Student: The target is a bacterial endonuclease, or possibly one domain of it: MEFTKEELTEARRQIASTIHKLRETVKTLEGKERPERYKAQITLAARRIKAFEIAVSLIEDALAEREMGTGRG

The starting antibody Fv, numbered sequentially along each chain, is: VH: QVQLVQSGAEVKKPGASVKVSCKASGYTFTLYRIHWVRQAPGQGLEWIGYINRTSGKPYYNQKFKNRVTMTRDTSTSTAYMELSRLRSEDTAVYYCAREAVDYELNSRYFDIWGQGTTLTVSS VL: DIQMTQSPSSLSASVGDRVTITCKASQSLESDGVNYLNWYQQKPGKAPKLLIYAADILQSGVPSRFSGSGSGTDFTLTISPVQAEDFATYYCQQDLNYRVTFGAGTKLELK

The two are predicted to dock like this:
Amino acid sequence: MEFTKEELTEARRQIASTIHKLRETVKTLEGKERPERYKAQITLAARRIKAFEIAVSLIEDALAEREMGTGRG
Amino acid sequence: QVQLVQSGAEVKKPGASVKVSCKASGYTFTLYRIHWVRQAPGQGLEWIGYINRTSGKPYYNQKFKNRVTMTRDTSTSTAYMELSRLRSEDTAVYYCAREAVDYELNSRYFDIWGQGTTLTVSS
Amino acid sequence: DIQMTQSPSSLSASVGDRVTITCKASQSLESDGVNYLNWYQQKPGKAPKLLIYAADILQSGVPSRFSGSGSGTDFTLTISPVQAEDFATYYCQQDLNYRVTFGAGTKLELK
């Protein structure tokens, strides 16, 4: 299954927006007076951020292949 | 805490090879691309290529494609660049740099650089 | 490949001056309202340091006397007021695509 450049770019944009929201959630929870009460929520958000960053990296590799990896000269 | 530490200076003769290391610490190595950039004495910055984060697949500036090999070792969080068939014009400082991404803008930039590795190629 | 032309190649300034450095790209660096142009500072014997990304966004920890502007093919780095520690060479770099290119640099010399 092959995806278009436009599909990959849109997927990256949507996942990036989600990462941003998760990072803001972590900032909010860490800024509370007793952040140790939110340790489980912070850990879950961090794990989700990492998972989405992996997905973005794979999408970006696919996009880079289109620009760099033709090899045919 | 986030840093890239490069191997020490090298002196080589024409025709030899050099392998420069770049050890990462303070972050998840496989989530960021590592680029290599060089700077000849008194000159500007010249991009050599990068190695992909999870796959380890390299992409090279065509100028160097037949002489450069980029690899990485994820168990030691270390990137490597090897340059072969050295010439005197390869004399330069070689930097590794981490590519960061602003996900809202899809903007890329080099936010962390190694200290540089000086290569001198002379007879 | 996208050619990046910086001017001037060097300039001298006094502390307190306003300094303007330009960077021109051989094709537009704008996509979806974002301009993919970065600025770096390099002091002698040191690695480059990021100042500005996306043409006008100041990197965390960079003094507000640095600012970026421009769009499309024409970009400007402004330092106002210049401080003694700003003696360095400045590079623009495009990130529109994955084939990275830099300008040739602009050396700022303080009296």

Tutor: All structures and binding effects here are model predictions, so experiments might show something different.

Student: Heavy Asn106 hydrogen-bonds to target Arg12. True or false: leucine in its place weakens binding.

Tutor: False, predicted binding is stronger. Leucine trades the bond for packing against target Arg12, Arg13 and Ala16, probably because alanine and the arginines' hydrocarbon stems suit a nonpolar neighbour. This mutant becomes the template, the design we build on and compare against.

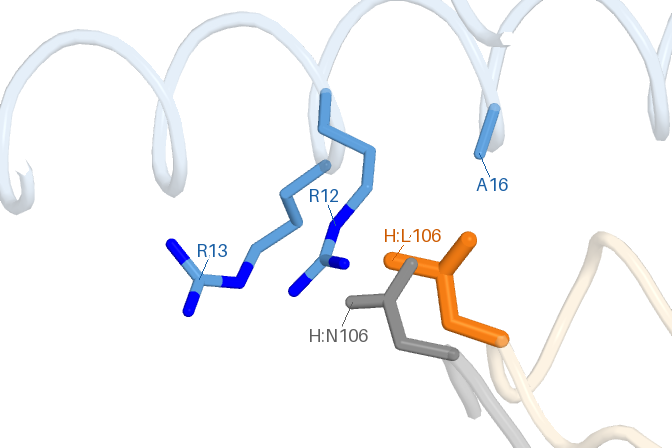
Leucine (orange) in place of heavy Asn106 (gray), with target Arg12, Arg13 and Ala16 (blue). In every panel, a dashed line is a polar contact in that particular model; a bond that most other predictions lack is treated as absent in the text.

Student: Heavy Ser55 grazes target Asp61. In which direction does tyrosine in its place push binding?

Tutor: Nowhere much, by prediction, so serine stays. The ring finds no lasting partner. Elsewhere, light Tyr98 gains contact with target Glu67, while heavy Leu106 loses target Arg13.

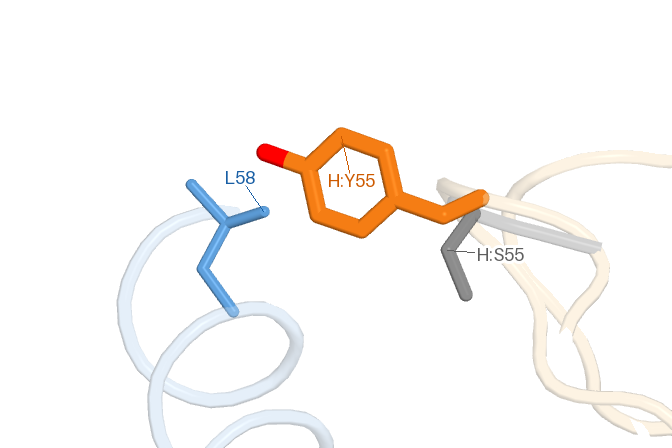
Tyrosine in place of heavy Ser55, with target Leu58 and the old binder overlaid on the new pose.

Student: Heavy Lys57 touches target Thr70, and heavy Tyr103 lies against target Ala16, Ile19, Arg23 and Glu53. Is binding impaired by tyrosine in place of Lys57 plus glutamine in place of Tyr103?

Tutor: Yes, predicted binding is impaired, and neither is kept. The mutant cannot be placed reliably on the target. Losing the ring at 103 may matter, but the two effects cannot be separated.

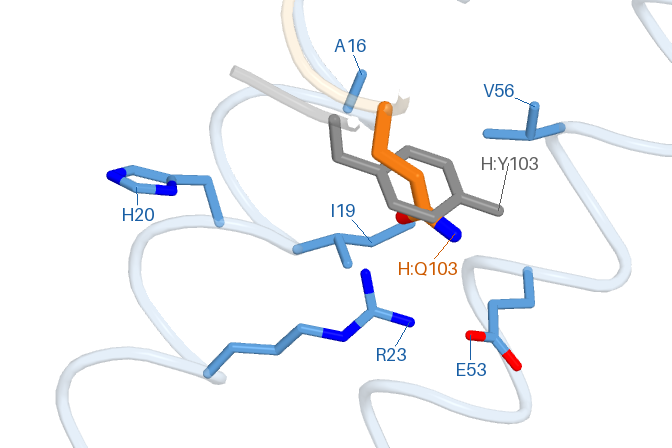
Glutamine in place of heavy Tyr103, with target Ala16, Ile19, Arg23 and Glu53.

Student: Light Asp32 forms a salt bridge with target Arg13. True or false: glutamine in its place weakens binding.

Tutor: False; modelled binding barely shifts, and the template stands. Neutral glutamine loses the bridge, which suggests this charge pair contributes little.

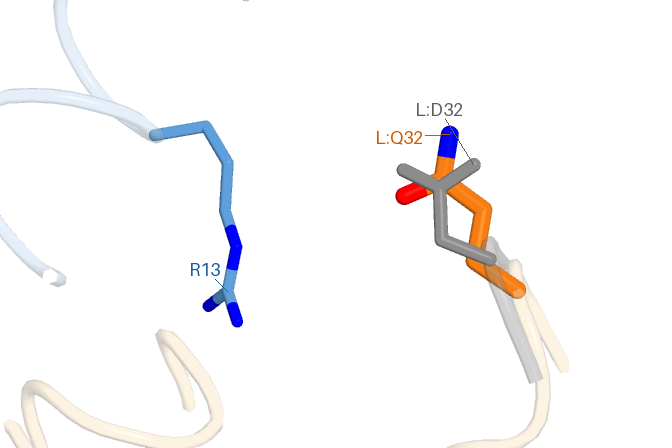
Glutamine in place of light Asp32, with target Arg13.

Student: Heavy Tyr59 rests on target Ala64, Met68 and Thr70. Which way does phenylalanine in its place push binding?

Tutor: Predicted binding stays put, so tyrosine remains. Phenylalanine keeps those contacts and adds target Asp61 and Glu65, so the hydroxyl seems dispensable.

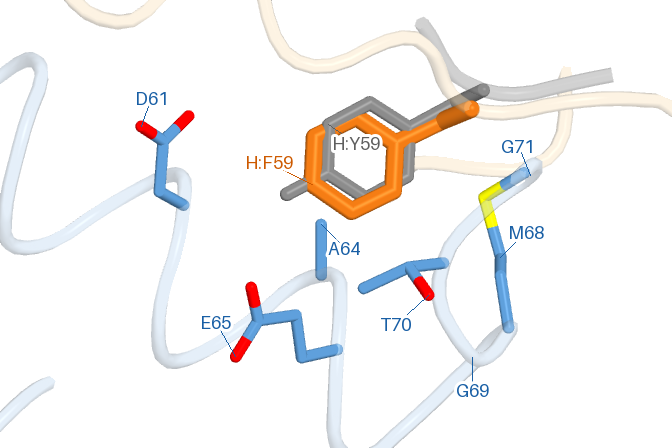
Phenylalanine in place of heavy Tyr59, with target Asp61, Ala64, Glu65, Met68 and Thr70.

Student: Light Asn97 touches target Glu67, and heavy Tyr103 still meets target Ala16, Ile19, Arg23 and Glu53. Is binding impaired by aspartate in place of Asn97 plus lysine in place of Tyr103?

Tutor: Yes, computed binding suffers, and both are dropped. No dependable pose emerges. Aspartate might repel target Glu67, and lysine might miss the ring's packing, but neither can be singled out.

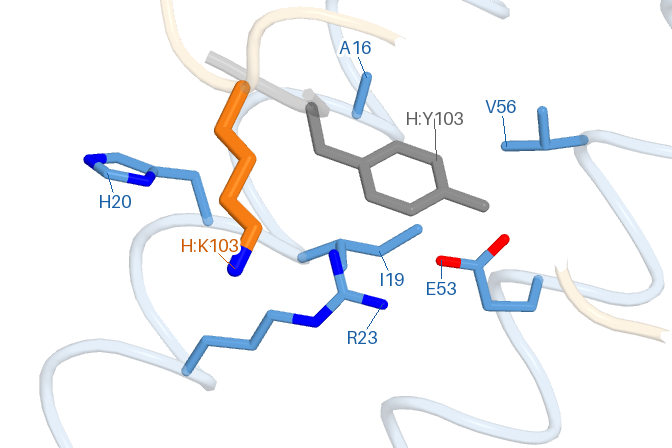
Lysine in place of heavy Tyr103, with target Ala16, Ile19, Arg23 and Glu53.

Student: Heavy Val101 only brushes target Arg23. True or false: serine in its place weakens binding.

Tutor: True, it is predicted to weaken, so valine stays. The pose is too uncertain for contacts to explain why. Perhaps a small polar residue supports this loop, CDR-H3, less well.

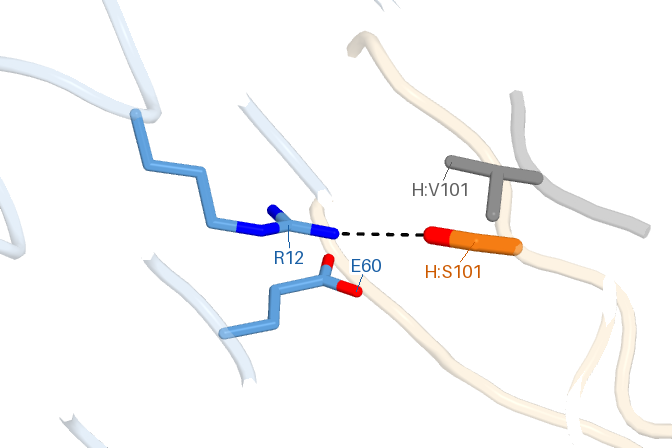
Serine in place of heavy Val101, with target Arg12 and Glu60.

Student: Light Arg99 leans on target Met68. In which direction does glutamate in its place push binding?

Tutor: Nowhere; expected binding is about level, and the template is unchanged. The contact disappears, so it probably carries little weight.

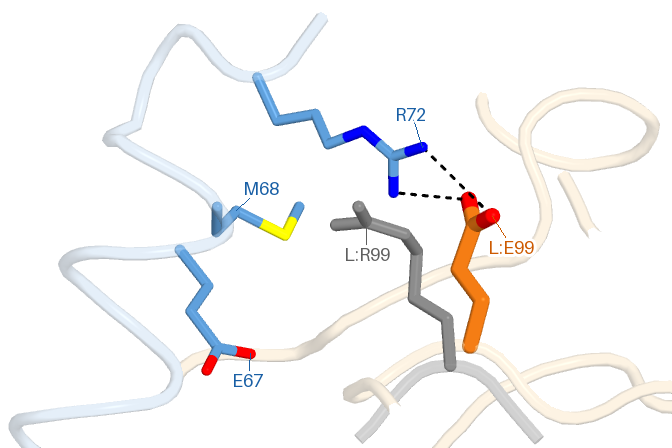
Glutamate in place of light Arg99, with target Glu67, Met68 and Arg72.

Student: Light Asn97 sits against target Glu67. Is binding impaired by serine in its place?

Tutor: Not at all; predicted binding is enhanced, and serine joins the template. It hydrogen-bonds to target Glu67, its short hydroxyl side chain apparently suiting the carboxylate. Light Tyr98 also gains packing on that glutamate, and heavy Tyr59 hydrogen-bonds to target Asp61.

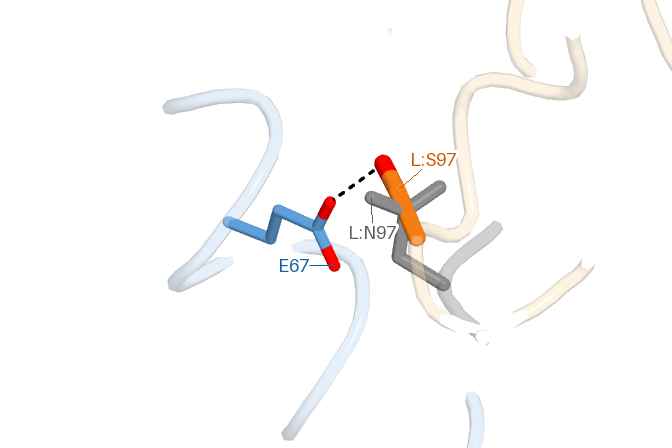
Serine in place of light Asn97, with target Glu67.

Student: Heavy Thr54 touches target Ile54 and hydrogen-bonds to target Ser57, while heavy Tyr103 now meets target Ala16, Ile19, His20 and Arg23. True or false: asparagine in place of Thr54 plus phenylalanine in place of Tyr103 weakens binding.

Tutor: False, modelled binding strengthens, and both enter the template. The antibody shifts on the target. Asparagine touches target Leu58 and hydrogen-bonds to Asp61, while phenylalanine settles on target Glu53 and Val56. Heavy Arg33 and Arg53 switch their salt bridges from target Glu60 to Asp61. The new seating may fit this helix better, but neither replacement earns sole credit.

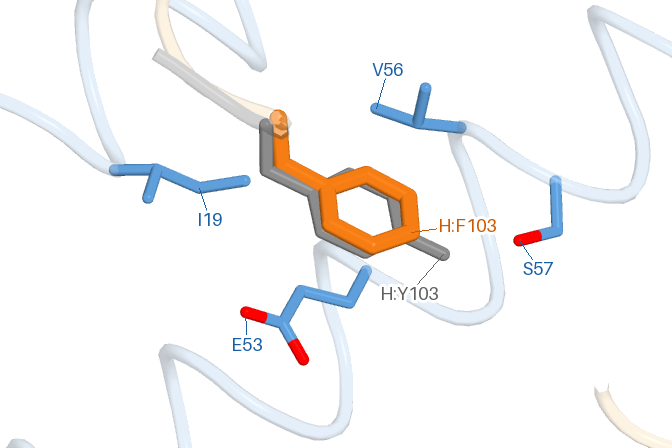
Phenylalanine in place of heavy Tyr103, with target Ile19, Glu53, Val56 and Ser57, and the old binder overlaid on the new pose.

Student: Heavy Tyr59 now lies against target Glu65 and Met68. Which way does threonine in its place push binding?

Tutor: Downward, by prediction, so tyrosine stays. Threonine reaches only Met68, and heavy Lys57 loses its salt bridge to target Glu65. Since phenylalanine is tolerated, the ring's reach probably matters.

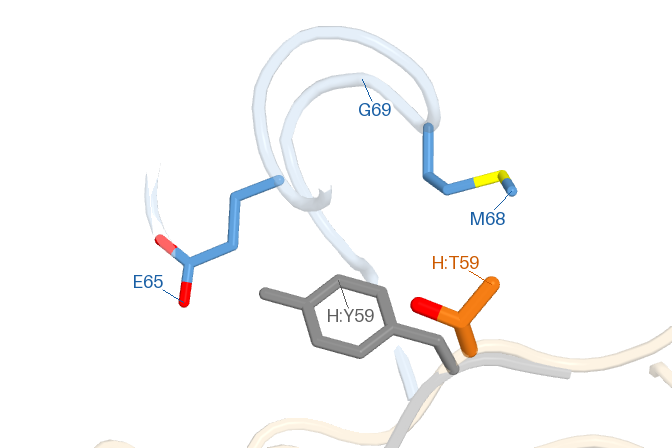
Threonine in place of heavy Tyr59, with target Glu65, Met68 and Gly69.

Student: Light Tyr98 hydrogen-bonds to target Arg12 and Glu60, and through its backbone to Glu67, while lying along target Leu63, Ala64 and Met68. Is binding impaired by arginine in its place?

Tutor: Yes, predicted binding is severely impaired, and tyrosine is retained. The mutant has no trustworthy pose. Arginine probably suits that nonpolar patch poorly and may repel target Arg12.

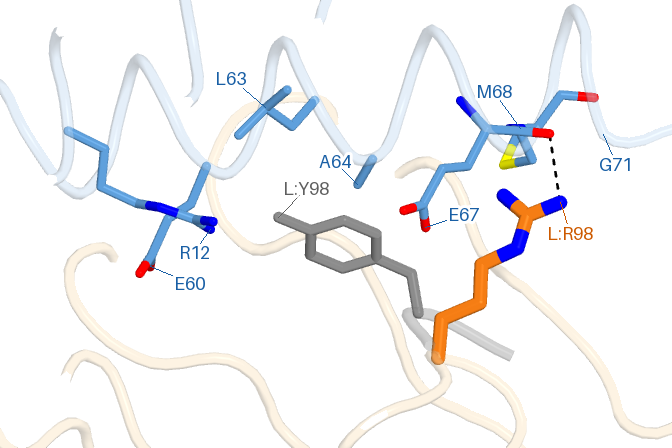
Arginine in place of light Tyr98, with target Arg12, Glu60, Leu63, Ala64, Glu67 and Met68.

Student: Heavy Phe103 rests on target Glu53 and Val56. True or false: asparagine in its place weakens binding.

Tutor: True, computed binding is far weaker, so phenylalanine stays. Asparagine hydrogen-bonds to Glu53 but gives up the packing. A polar bond seems a poor substitute for a ring covering target Val56.

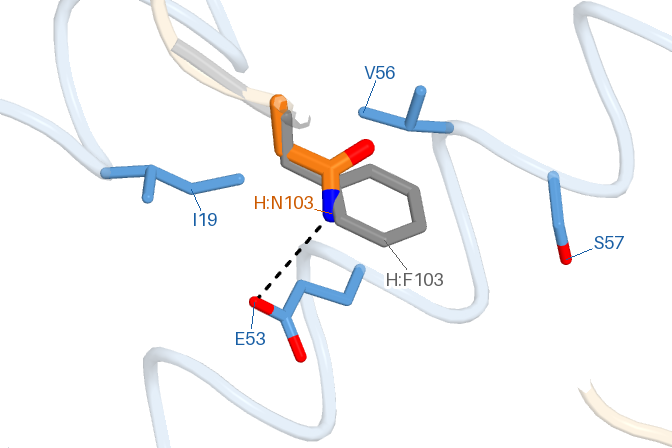
Asparagine in place of heavy Phe103, with target Ile19, Glu53, Val56 and Ser57.

Student: Heavy Val101 now has no consistent target contact. In which direction does leucine in its place push binding?

Tutor: Upward, by prediction, and leucine enters the template. It reaches target Glu60, while heavy Arg53 gains a hydrogen bond to the backbone of target Ser57 and heavy Glu104 meets target Arg23. Given serine's result, nonpolar bulk appears useful here.

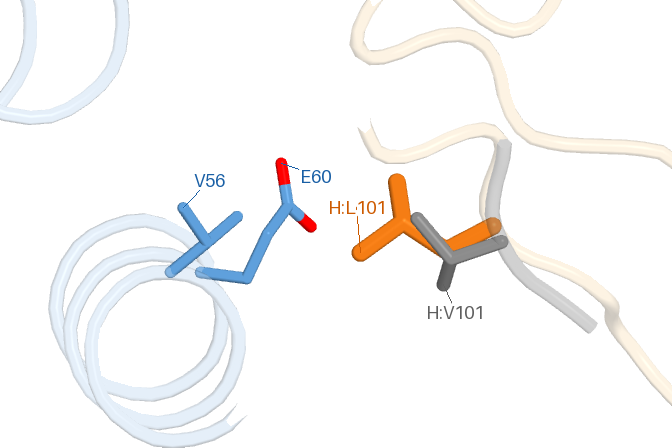
Leucine in place of heavy Val101, with target Val56 and Glu60.

Student: Heavy Tyr32 has no regular partner on the target. Is binding impaired by histidine in its place?

Tutor: Yes, modelled binding falls sharply, so tyrosine remains. Histidine has no partner either, so direct contacts do not explain it. Heavy Arg53 loses its bonds to target Ser57 and Asp61, and heavy Leu101 leaves target Glu60, hinting that tyrosine braces the binding loops.

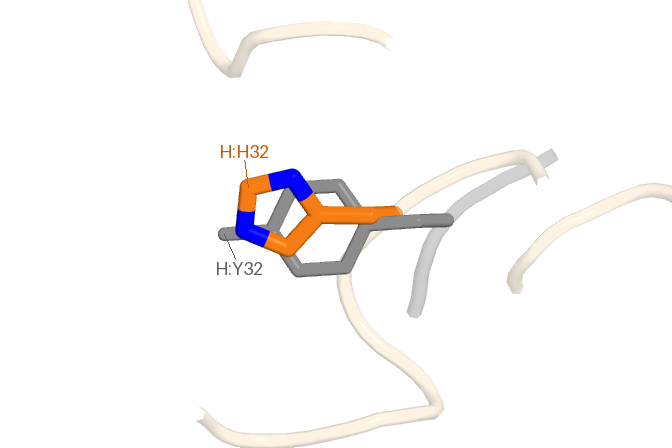
Histidine in place of heavy Tyr32, with no target residue near enough to draw.

Student: Heavy Pro58 makes no lasting target contact. True or false: glutamate in its place weakens binding.

Tutor: False; predicted binding hardly moves, and proline stays. Glutamate touches target Arg72 and their backbones hydrogen-bond, but that end of the target may be too mobile to reward it.

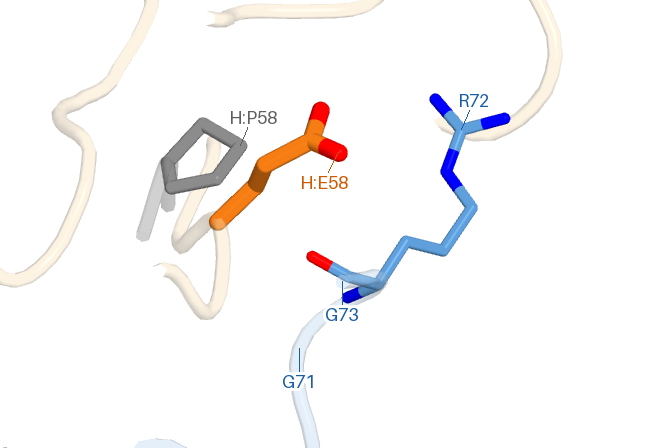
Glutamate in place of heavy Pro58, with target Gly71, Arg72 and Gly73.

Student: Light Val100 also lacks a stable target contact. Which way does threonine in its place push binding?

Tutor: Nowhere; computed binding holds, as does the template. Threonine is similar in shape and engages the target no more than valine.

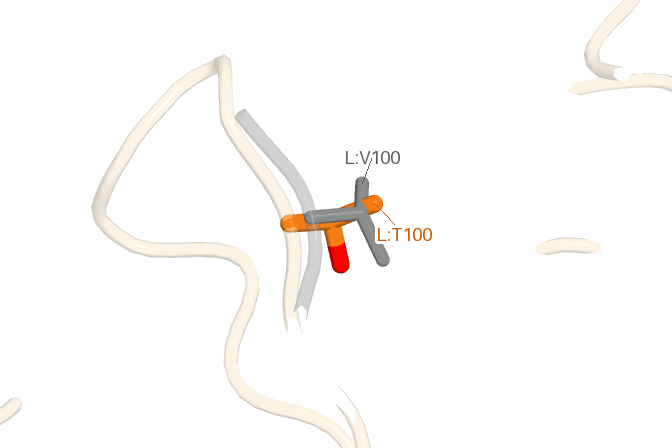
Threonine in place of light Val100, with no target residue near enough to draw.

Student: Heavy Asn52 skims target Asp61. Is binding impaired by aspartate in its place?

Tutor: No, predicted binding is preserved, though the replacement is not adopted. It puts like charges close together, perhaps offset by a hydrogen bond gained between heavy Asn54 and target Asp61.

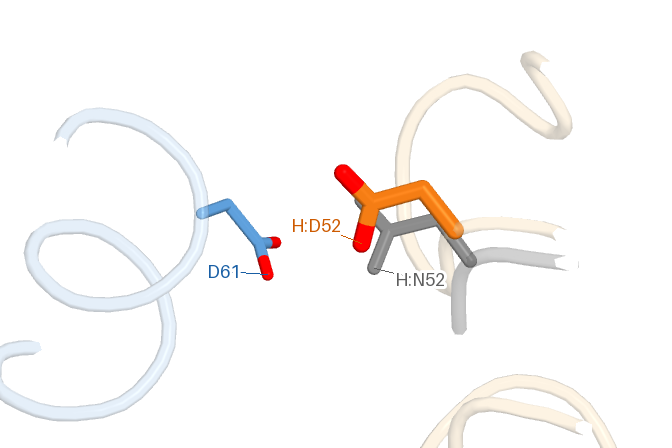
Aspartate in place of heavy Asn52, with target Asp61.

Student: Which design is best overall?

Tutor: The template with heavy Asn54, Leu101, Phe103 and Leu106 and light Ser97. It is predicted to bind far better than the starting antibody, with a confidently modelled interface: VH: QVQLVQSGAEVKKPGASVKVSCKASGYTFTLYRIHWVRQAPGQGLEWIGYINRNSGKPYYNQKFKNRVTMTRDTSTSTAYMELSRLRSEDTAVYYCAREALDFELLSRYFDIWGQGTTLTVSS VL: DIQMTQSPSSLSASVGDRVTITCKASQSLESDGVNYLNWYQQKPGKAPKLLIYAADILQSGVPSRFSGSGSGTDFTLTISPVQAEDFATYYCQQDLSYRVTFGAGTKLELK

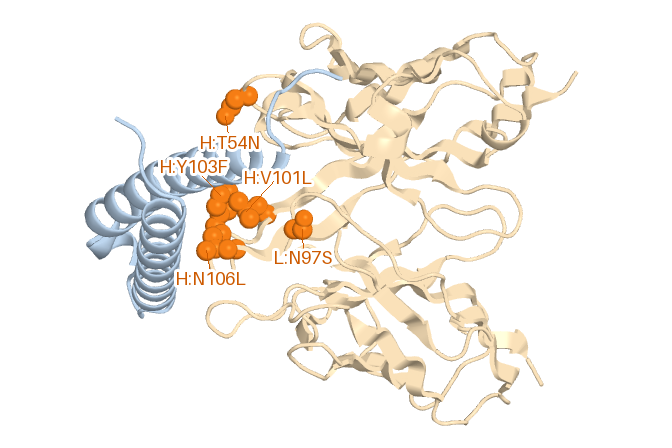
The final complex, with the target pale blue, the binder pale orange and the changed side chains as orange spheres.

Student: What does this target want from a binder?

Tutor: The predictions favor nonpolar packing on its helices, supported by polar bonds to its acids. That means leucine at heavy 106 beside target Arg12 and Ala16, leucine at heavy 101 against target Glu60, and aromatic rings at heavy 103 over target Val56 and heavy 59 over target Met68. Light Tyr98 supplies both packing and hydrogen bonds, light Ser97 bonds to target Glu67, and heavy Arg33, Arg53 and Arg108 pair with the acidic patch of target Glu60 and Asp61.

They disfavor small polar residues at heavy 59, 101 and 103, arginine at light 98, and histidine at heavy 32, even though that position has no lasting hold on the target. Extra contacts near the target's tail bring little predicted benefit.